Client: My target is bacterial thioredoxin: MKMVKYVESIDEFKEYVGSGKVVMDFYAEWCGPCKMLTPVLEEVSKKLEGQVRIVKCDIDKFPEIASAFKVMSVPTLIYFQDGKAITAMSGYMPEPQLLNWISEAQKKAA

The starting nanobody is: QVQLVESGGGLVQVGGSLRLSCVVSGSDDDLDWIGWYRQAPGKRREMVADIFGPSLTTYAGSVKGRFTISRDNAKKTSYLQMNNVKPEDTGVYYCRLLDGREYWGQGTQVTVSS

Predicted structure:
């Protein structure tokens, strides 16, 4: 079983997004739609294994990261490619829409 | 091709100030992850400061409050303002850019004299 990774430090955040293709999910423990999104992220992470990593960042643990990337609501997903924030979106979406969003984000990065 | 050129190094007295510059050429992109590292003789290269993304800045504990990193994306330049320098700040200072690949400059020597 593949598990979505969680940011545990600022250095770890930079390591995750600094190379390759990453979807960062900014979430909070009090956020109902974030909880609904978690199983969707786990399924997408399994389907995109080896291609795109899915990582979660708790905005209450890391307010400085959330502030730096102007995360104003949760959930917010930001697609990073090789250290660059390419595009963002807010709110819950089901798996087909999330896969499409990731595909479009990769085209934007190209 | 991407090239990084540091400048502004030299001899500075303890307690003095120095401003380093790093000019990036060969890239049209903003400098989304740019930083400064330093290496003293016989020691590992260590991070001094960096800027990640729009505004996430990080400083080594030994320089916090004394050094300030900044970035001007229009000029493709990063600056390291070094204030209240100490003998342990002596070393070669390197600019690092992560932009799909890792790029380093050739370095600029900073020597702090008592």
């Amino acid at each position: 079983m593949k598990m979505v990774k969680y940011v545990e430090s600022i250095d770890e955040f930079k390591e995750y997004v600094g190379s390759g293709k990453v979807v960062m999910d900014f979430y909070a423990e009090w956020c109902g739609p974030c909880k609904m999104l978690t199983p969707v992220l786990e399924e997408v992470s399994k389907k995109l294994e080896g291609q795109v990593r899915i990582v979660k960042c708790d905005i209450d643990k890391f307010p400085e990261i959330a502030s730096a990337f102007k995360v104003m609501s949760v959930p917010t997903l930001i697609y990073f490619q090789d250290g660059k924030a390419i595009t963002a979106m807010s709110g819950y979406m089901p798996e087909p829409q999330l896969l499409n969003w990731i595909s479009e984000a990769q085209k934007k990065a190209a | 091709q991407v090239q990084l050129v540091e400048s502004g190094g030299g001899l500075v007295q303890v307690g003095g100030s120095l401003r380093l510059s790093c000019v990036v050429s060969g890239s049209d992109d903003d400098l989304d992850w740019i930083g400064w590292y330093r290496q003293a003789p016989g020691k590992r290269r260590e991070m001094v400061a960096d800027i990640f993304g729009p505004s996430l800045t990080t400083y080594a504990g030994s320089v916090k409050g004394r050094f300030t990193i900044s970035r001007d994306n229009a000029k493709k330049t990063s600056y390291l303002q070094m204030n209240n320098v100490k003998p342990e700040d002596t070393g070669v200072y390197y600019c690092r850019l992560l932009d799909g690949r890792e790029y380093w400059g050739q370095g600029t020597q900073v020597t702090v004299s008592s």

How does it sit?

Consultant: Numbering sequentially along each chain, its CDR2 lies across two target helices, with Phe52 against the target's Phe13, Lys14, Val17 and Phe69. The binder's Trp33 rests on target Lys14 and Gly18. Salt bridges run from binder Asp50 to target Lys14, and from binder Asp32 and Asp99 to target Lys84. Every structure and binding effect here is computed, and none is measured.

Client: What is the net effect on binding of D99N, in CDR3?

Consultant: No net effect is predicted, so the starting design remains the running best. The neutral amide gives up the salt bridge to target Lys84, and the binder's Asp30 and Asp32 lose their bonds to that lysine too. These exposed links apparently contribute little.

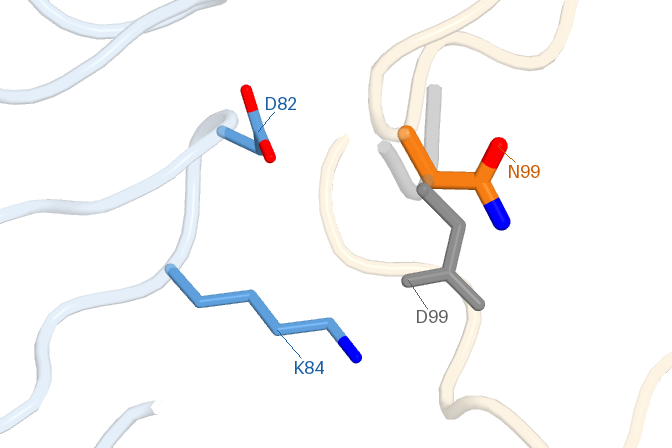
D99N near target Asp82 and Lys84, with the old side chain gray, the new one orange and target residues blue. Here and below, any dashes link polar atoms that lie close in one sampled model; a bond that most other predictions lack is treated as absent in the text.

Client: What is the expected outcome of F52L, in CDR2?

Consultant: Binding is likely improved, and this becomes the running best. Phenylalanine spreads over several target residues, whereas leucine settles against Phe13. The binder's Trp33 now reaches target Gly83, Pro54 meets target Ala68, and Asp29 pairs with target Lys84, though some other polar links go. A smaller hydrophobic side chain may let its neighbours seat better.

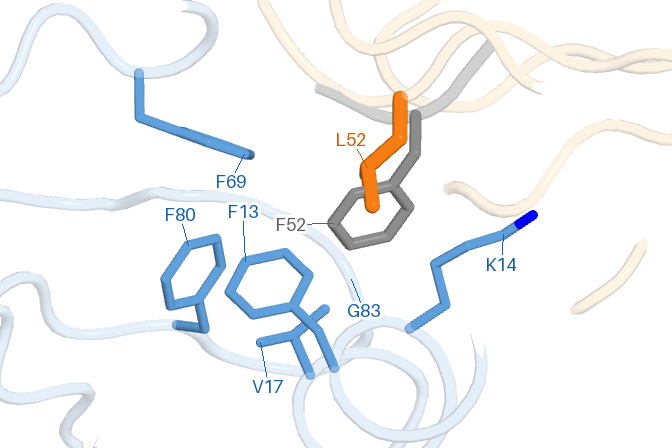
F52L among target Phe13, Lys14, Val17 and Phe69.

Client: Does W33F+L52S compromise recognition of the target?

Consultant: Yes, severely, by prediction, and no reliable binding arrangement emerges. In the running best, Trp33 of CDR1 covers target Lys14, Val17, Gly18 and Gly83, while Leu52 meets target Phe13. A smaller ring and a polar serine probably remove too much hydrophobic surface, but this round cannot divide the blame.

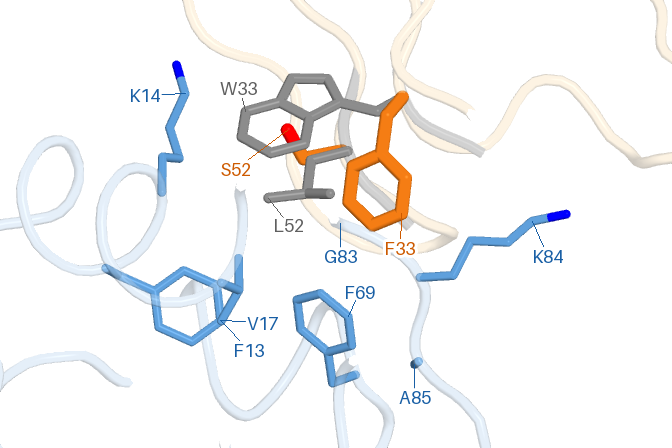
W33F+L52S laid onto the earlier pose, near target Phe13, Lys14, Val17 and Gly83.

Client: Hypothetically, would D99N leave the binder worse or better at binding, now that it carries Leu52?

Consultant: Neither, in the prediction, so Asp99 stays. Its salt bridge to target Lys84 dwindles to a glancing contact with asparagine. Again the charge seems dispensable, perhaps because water competes well for this surface pairing.

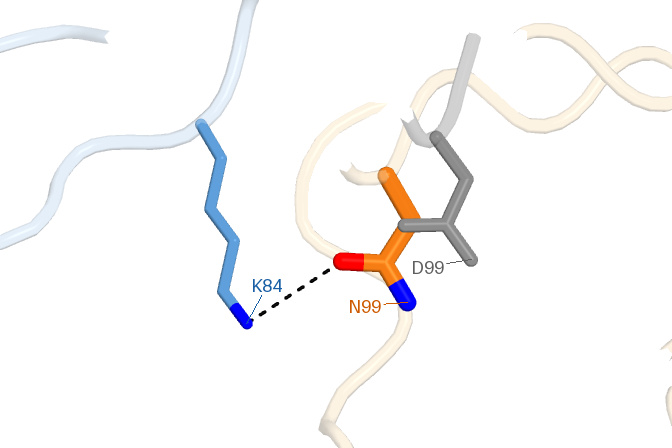
D99N beside target Lys84.

Client: I'm thinking about D50Q, in CDR2. Is it worth it?

Consultant: Probably not, as binding is predicted to fall sharply. The binder's Asp50 forms a salt bridge with target Lys14, and with the longer, uncharged glutamine the complex cannot be placed with confidence. This charge pair may be an anchor, strengthened by the shelter of nearby Trp33.

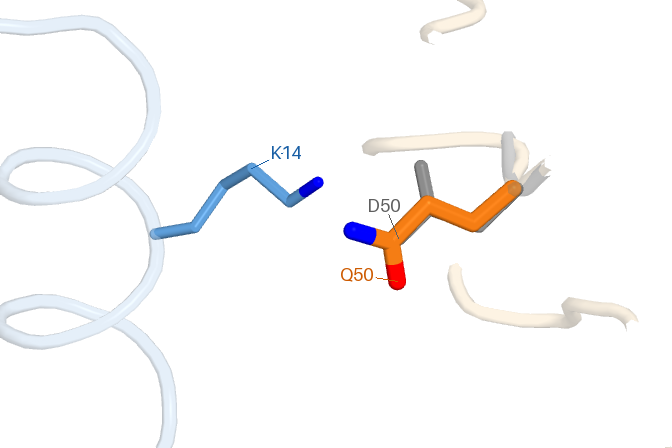
D50Q laid onto the earlier pose, beside target Lys14.

Client: What is the net effect of D99H+G100E on the running best?

Consultant: A net loss in binding is predicted. His99 only grazes target Asp82 and has no salt bridge to target Lys84, while Glu100 loses glycine's light touch on Asp82. An acid near that aspartate could be unwelcome, but neither mutation is tested alone here.

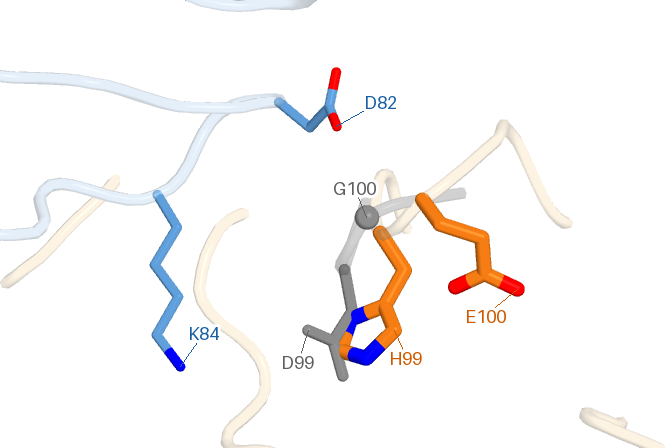
D99H+G100E near target Asp82 and Lys84.

Client: How is P54V, in CDR2, expected to compare with the running best?

Consultant: It is likely much improved, and it becomes the new running best. Proline leans on target Ala68 and Phe69. Valine lies against Ala68 and Lys70 and adds a hydrogen bond between its own backbone and that of Ala68. Unlike proline, it has a backbone NH and leaves the loop freer, which may explain the gain. The binder's Leu56 also shifts toward target Ile10, and Thr58 regains a hydrogen bond to target Lys14.

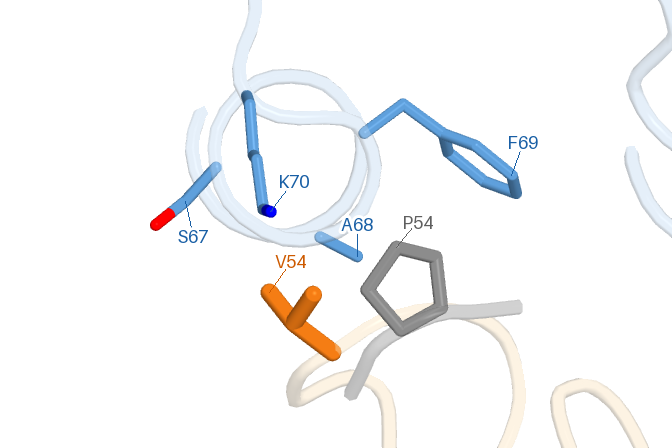
P54V beside target Ser67, Ala68, Phe69 and Lys70.

Client: Does W33I compromise recognition?

Consultant: Yes, recognition is predicted to suffer. Isoleucine only brushes target Val17, Gly18 and Gly83, and leaves Lys14 to the binder's Leu52. Binder Leu31 picks up target Phe69 and Ala85, without making up the loss. Glycines leave a flat, open surface that a broad indole ring probably covers better.

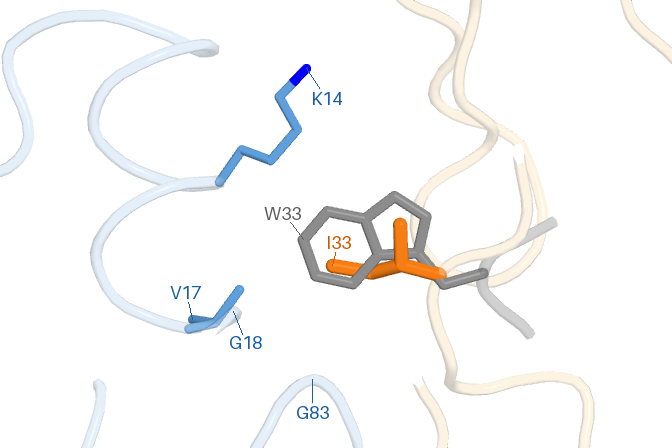
W33I facing target Lys14, Val17, Gly18 and Gly83.

Client: With S55L, in CDR2, would this nanobody be worse at binding the target, or better?

Consultant: Much worse, according to the prediction. The binder's serine sits lightly by target Ser67 and Ala68, and leucine finds no lasting partner. Those contacts don't explain so large a loss, though a small residue may be needed to preserve the turn.

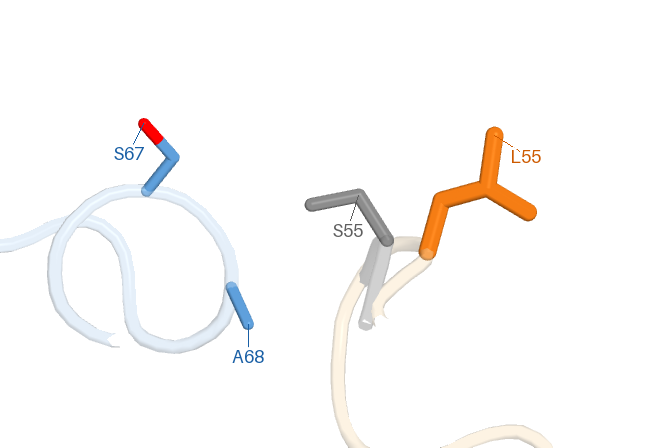
S55L near target Ser67 and Ala68.

Client: Is W33L worth making?

Consultant: Probably not, since a steep fall in binding is predicted. Of the target residues beneath the tryptophan, leucine holds on to Gly83 but loses Lys14, Val17 and Gly18. As with isoleucine, being hydrophobic seems insufficient without the ring's breadth.

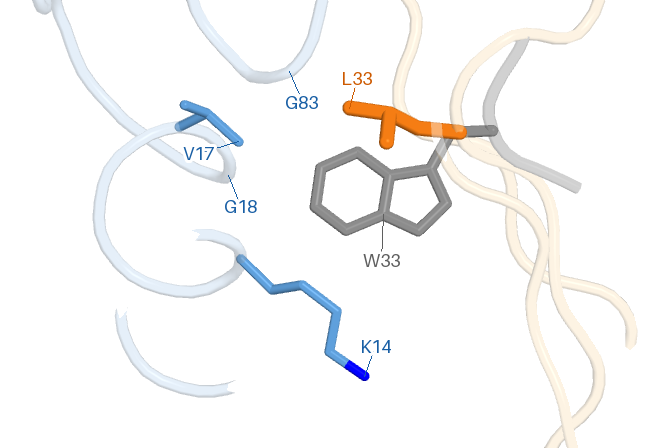
W33L facing target Lys14, Val17, Gly18 and Gly83.

Client: What net effect does D50G have on binding?

Consultant: A large net loss is predicted, with no trustworthy placement on the target. Glycine offers target Lys14 no side chain to pair with. Since both a longer neutral residue and the smallest one fare badly, the missing negative charge is the likeliest cause.

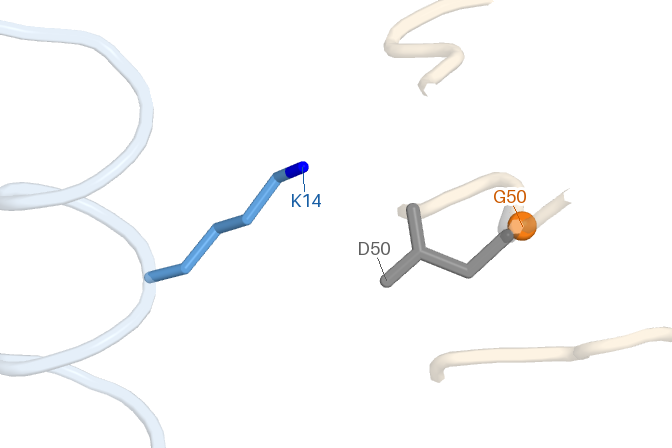
D50G beside target Lys14.

Client: What should I expect from S55P relative to the running best?

Consultant: Binding is likely badly impaired, and the modelled complex is too uncertain to read. Serine's slight contact with target Ser67 and Ala68 seems little to lose. Proline restricts the backbone, however, so it may, like leucine, disturb the turn that presents binder Val54.

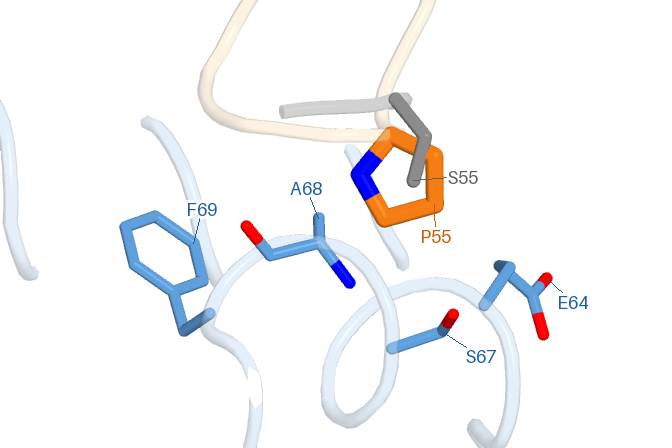
S55P laid onto the earlier pose, near target Glu64, Ser67, Ala68 and Phe69.

Client: Does W33L+S55T compromise recognition?

Consultant: Yes, a heavy loss is predicted, and no dependable pose appears. The binder gives up the tryptophan covering target Lys14, Val17, Gly18 and Gly83, along with the serine by target Ala68. W33L alone is already very damaging in the predictions, so this says little about threonine.

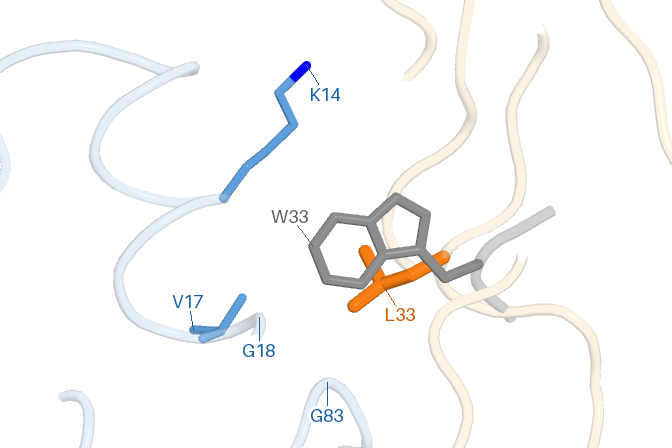
The W33L mutation facing target Lys14, Val17, Gly18 and Gly83.

Client: Suppose the binder carries L98N+D99N, both in CDR3. Would it hold the target worse or better?

Consultant: Better, by prediction, and both mutations join the running best. Leu98 rests on target Gly18 and Gly83, whereas Asn98 hydrogen bonds to the backbone of target Asp82. Asn99 merely skims target Lys84, and binder Gly100 loses its backbone bond to Asp82. D99N alone looks neutral in earlier designs, which hints that Asn98 helps, but L98N is not isolated.

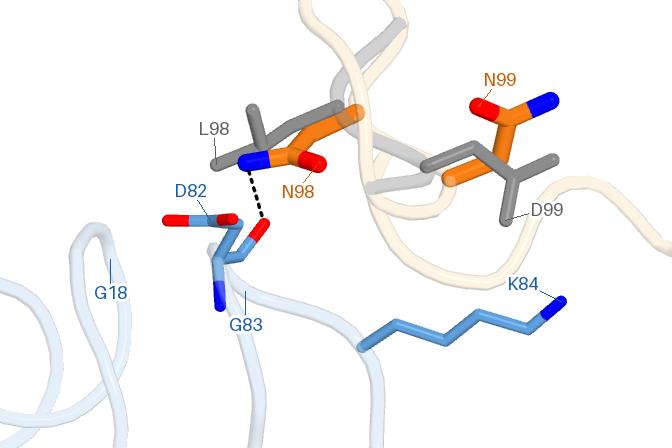
L98N+D99N near target Gly18, Asp82, Gly83 and Lys84.

Client: What about G100N, is it worth it?

Consultant: Probably not, because binding is predicted to drop a long way. Glycine lies lightly along target Gln81, Asp82 and Lys84. Asparagine presses against Lys84, but binder Asn98 loses its hydrogen bond to Asp82. A side chain here may displace or reshape CDR3, which would also fit the earlier variant with Glu100.

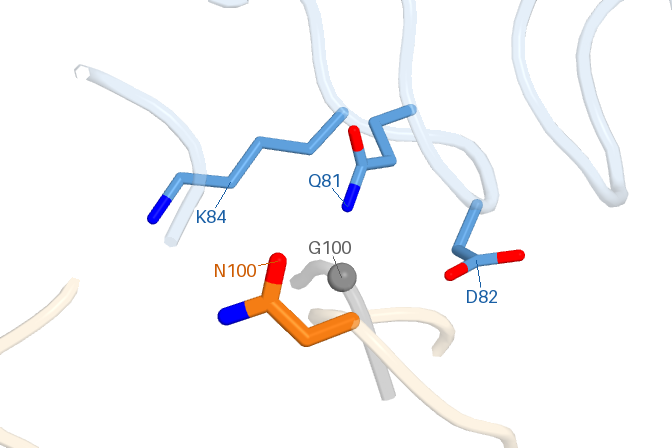
G100N near target Gln81, Asp82 and Lys84.

Client: What is the net effect of G53R, in CDR2?

Consultant: The prediction is a net loss. Glycine hardly meets target Ala68 and Phe69, while arginine lies against both and hydrogen bonds to the Ala68 backbone. However, binder Val54 loses its hold on Ala68, backbone bond included, and binder Asp29 parts from target Lys84. The new contacts seem to displace more useful ones.

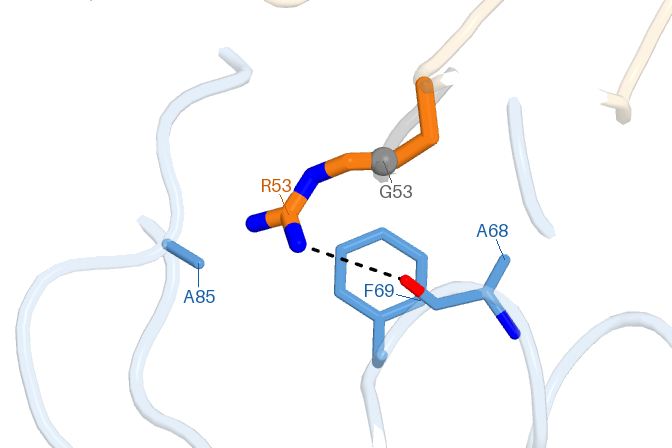
G53R near target Ala68, Phe69 and Ala85.

Client: What is the expected outcome of V54T?

Consultant: Binding is likely comparable, so Val54 stays. Threonine has a similar branched shape and keeps both the backbone bond to target Ala68 and the contact with Ala68 and Lys70. Its hydroxyl adds hydrogen bonds to the target backbone at Ser67 and Ala68, perhaps only replacing bonds to water.

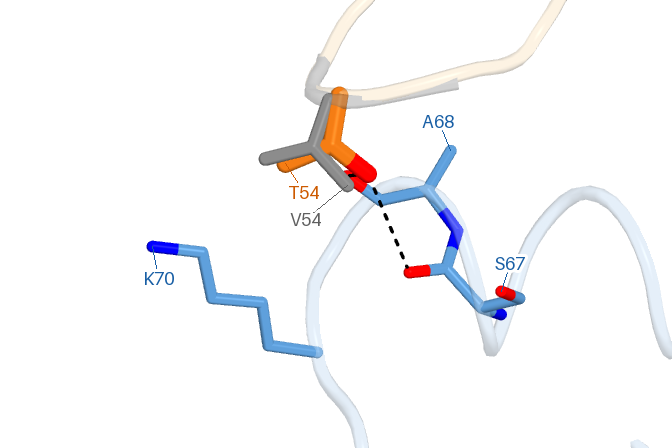
V54T beside target Ser67, Ala68 and Lys70.

Client: Which design is best overall?

Consultant: The one carrying F52L+P54V+L98N+D99N, which is predicted to bind far better than the start and has a confidently modelled interface. Its sequence is: QVQLVESGGGLVQVGGSLRLSCVVSGSDDDLDWIGWYRQAPGKRREMVADILGVSLTTYAGSVKGRFTISRDNAKKTSYLQMNNVKPEDTGVYYCRLNNGREYWGQGTQVTVSS

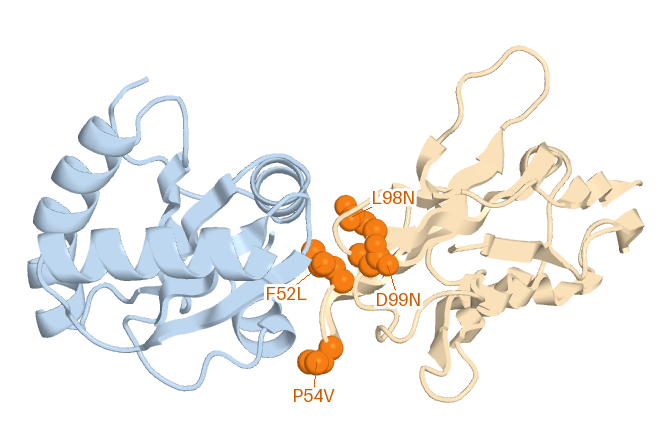
The final complex, with the target pale blue, the binder pale orange and the side chains that differ from the start as orange spheres.

Client: So what does this target want from a binder?

Consultant: The predictions favor two anchors around target Lys14: Asp50 to pair with its charge, and Trp33 to cover it along with Val17, Gly18 and Gly83. They favor leucine over phenylalanine at binder position 52, against target Phe13 and Phe69, and valine or threonine at 54, with a backbone able to bond to target Ala68. In CDR3 they favor Asn98, bonded to the backbone of target Asp82, at least alongside Asn99, while a charge at 99 appears optional. The binder's Asp29, Leu56 and Thr58 complete the modelled interface but are untested.

The predictions argue against losing the charge at 50, shrinking Trp33, putting proline at 54, or putting leucine or proline in place of Ser55. They also favor keeping Gly53 and Gly100, where larger side chains can add contacts yet disrupt those of their neighbours.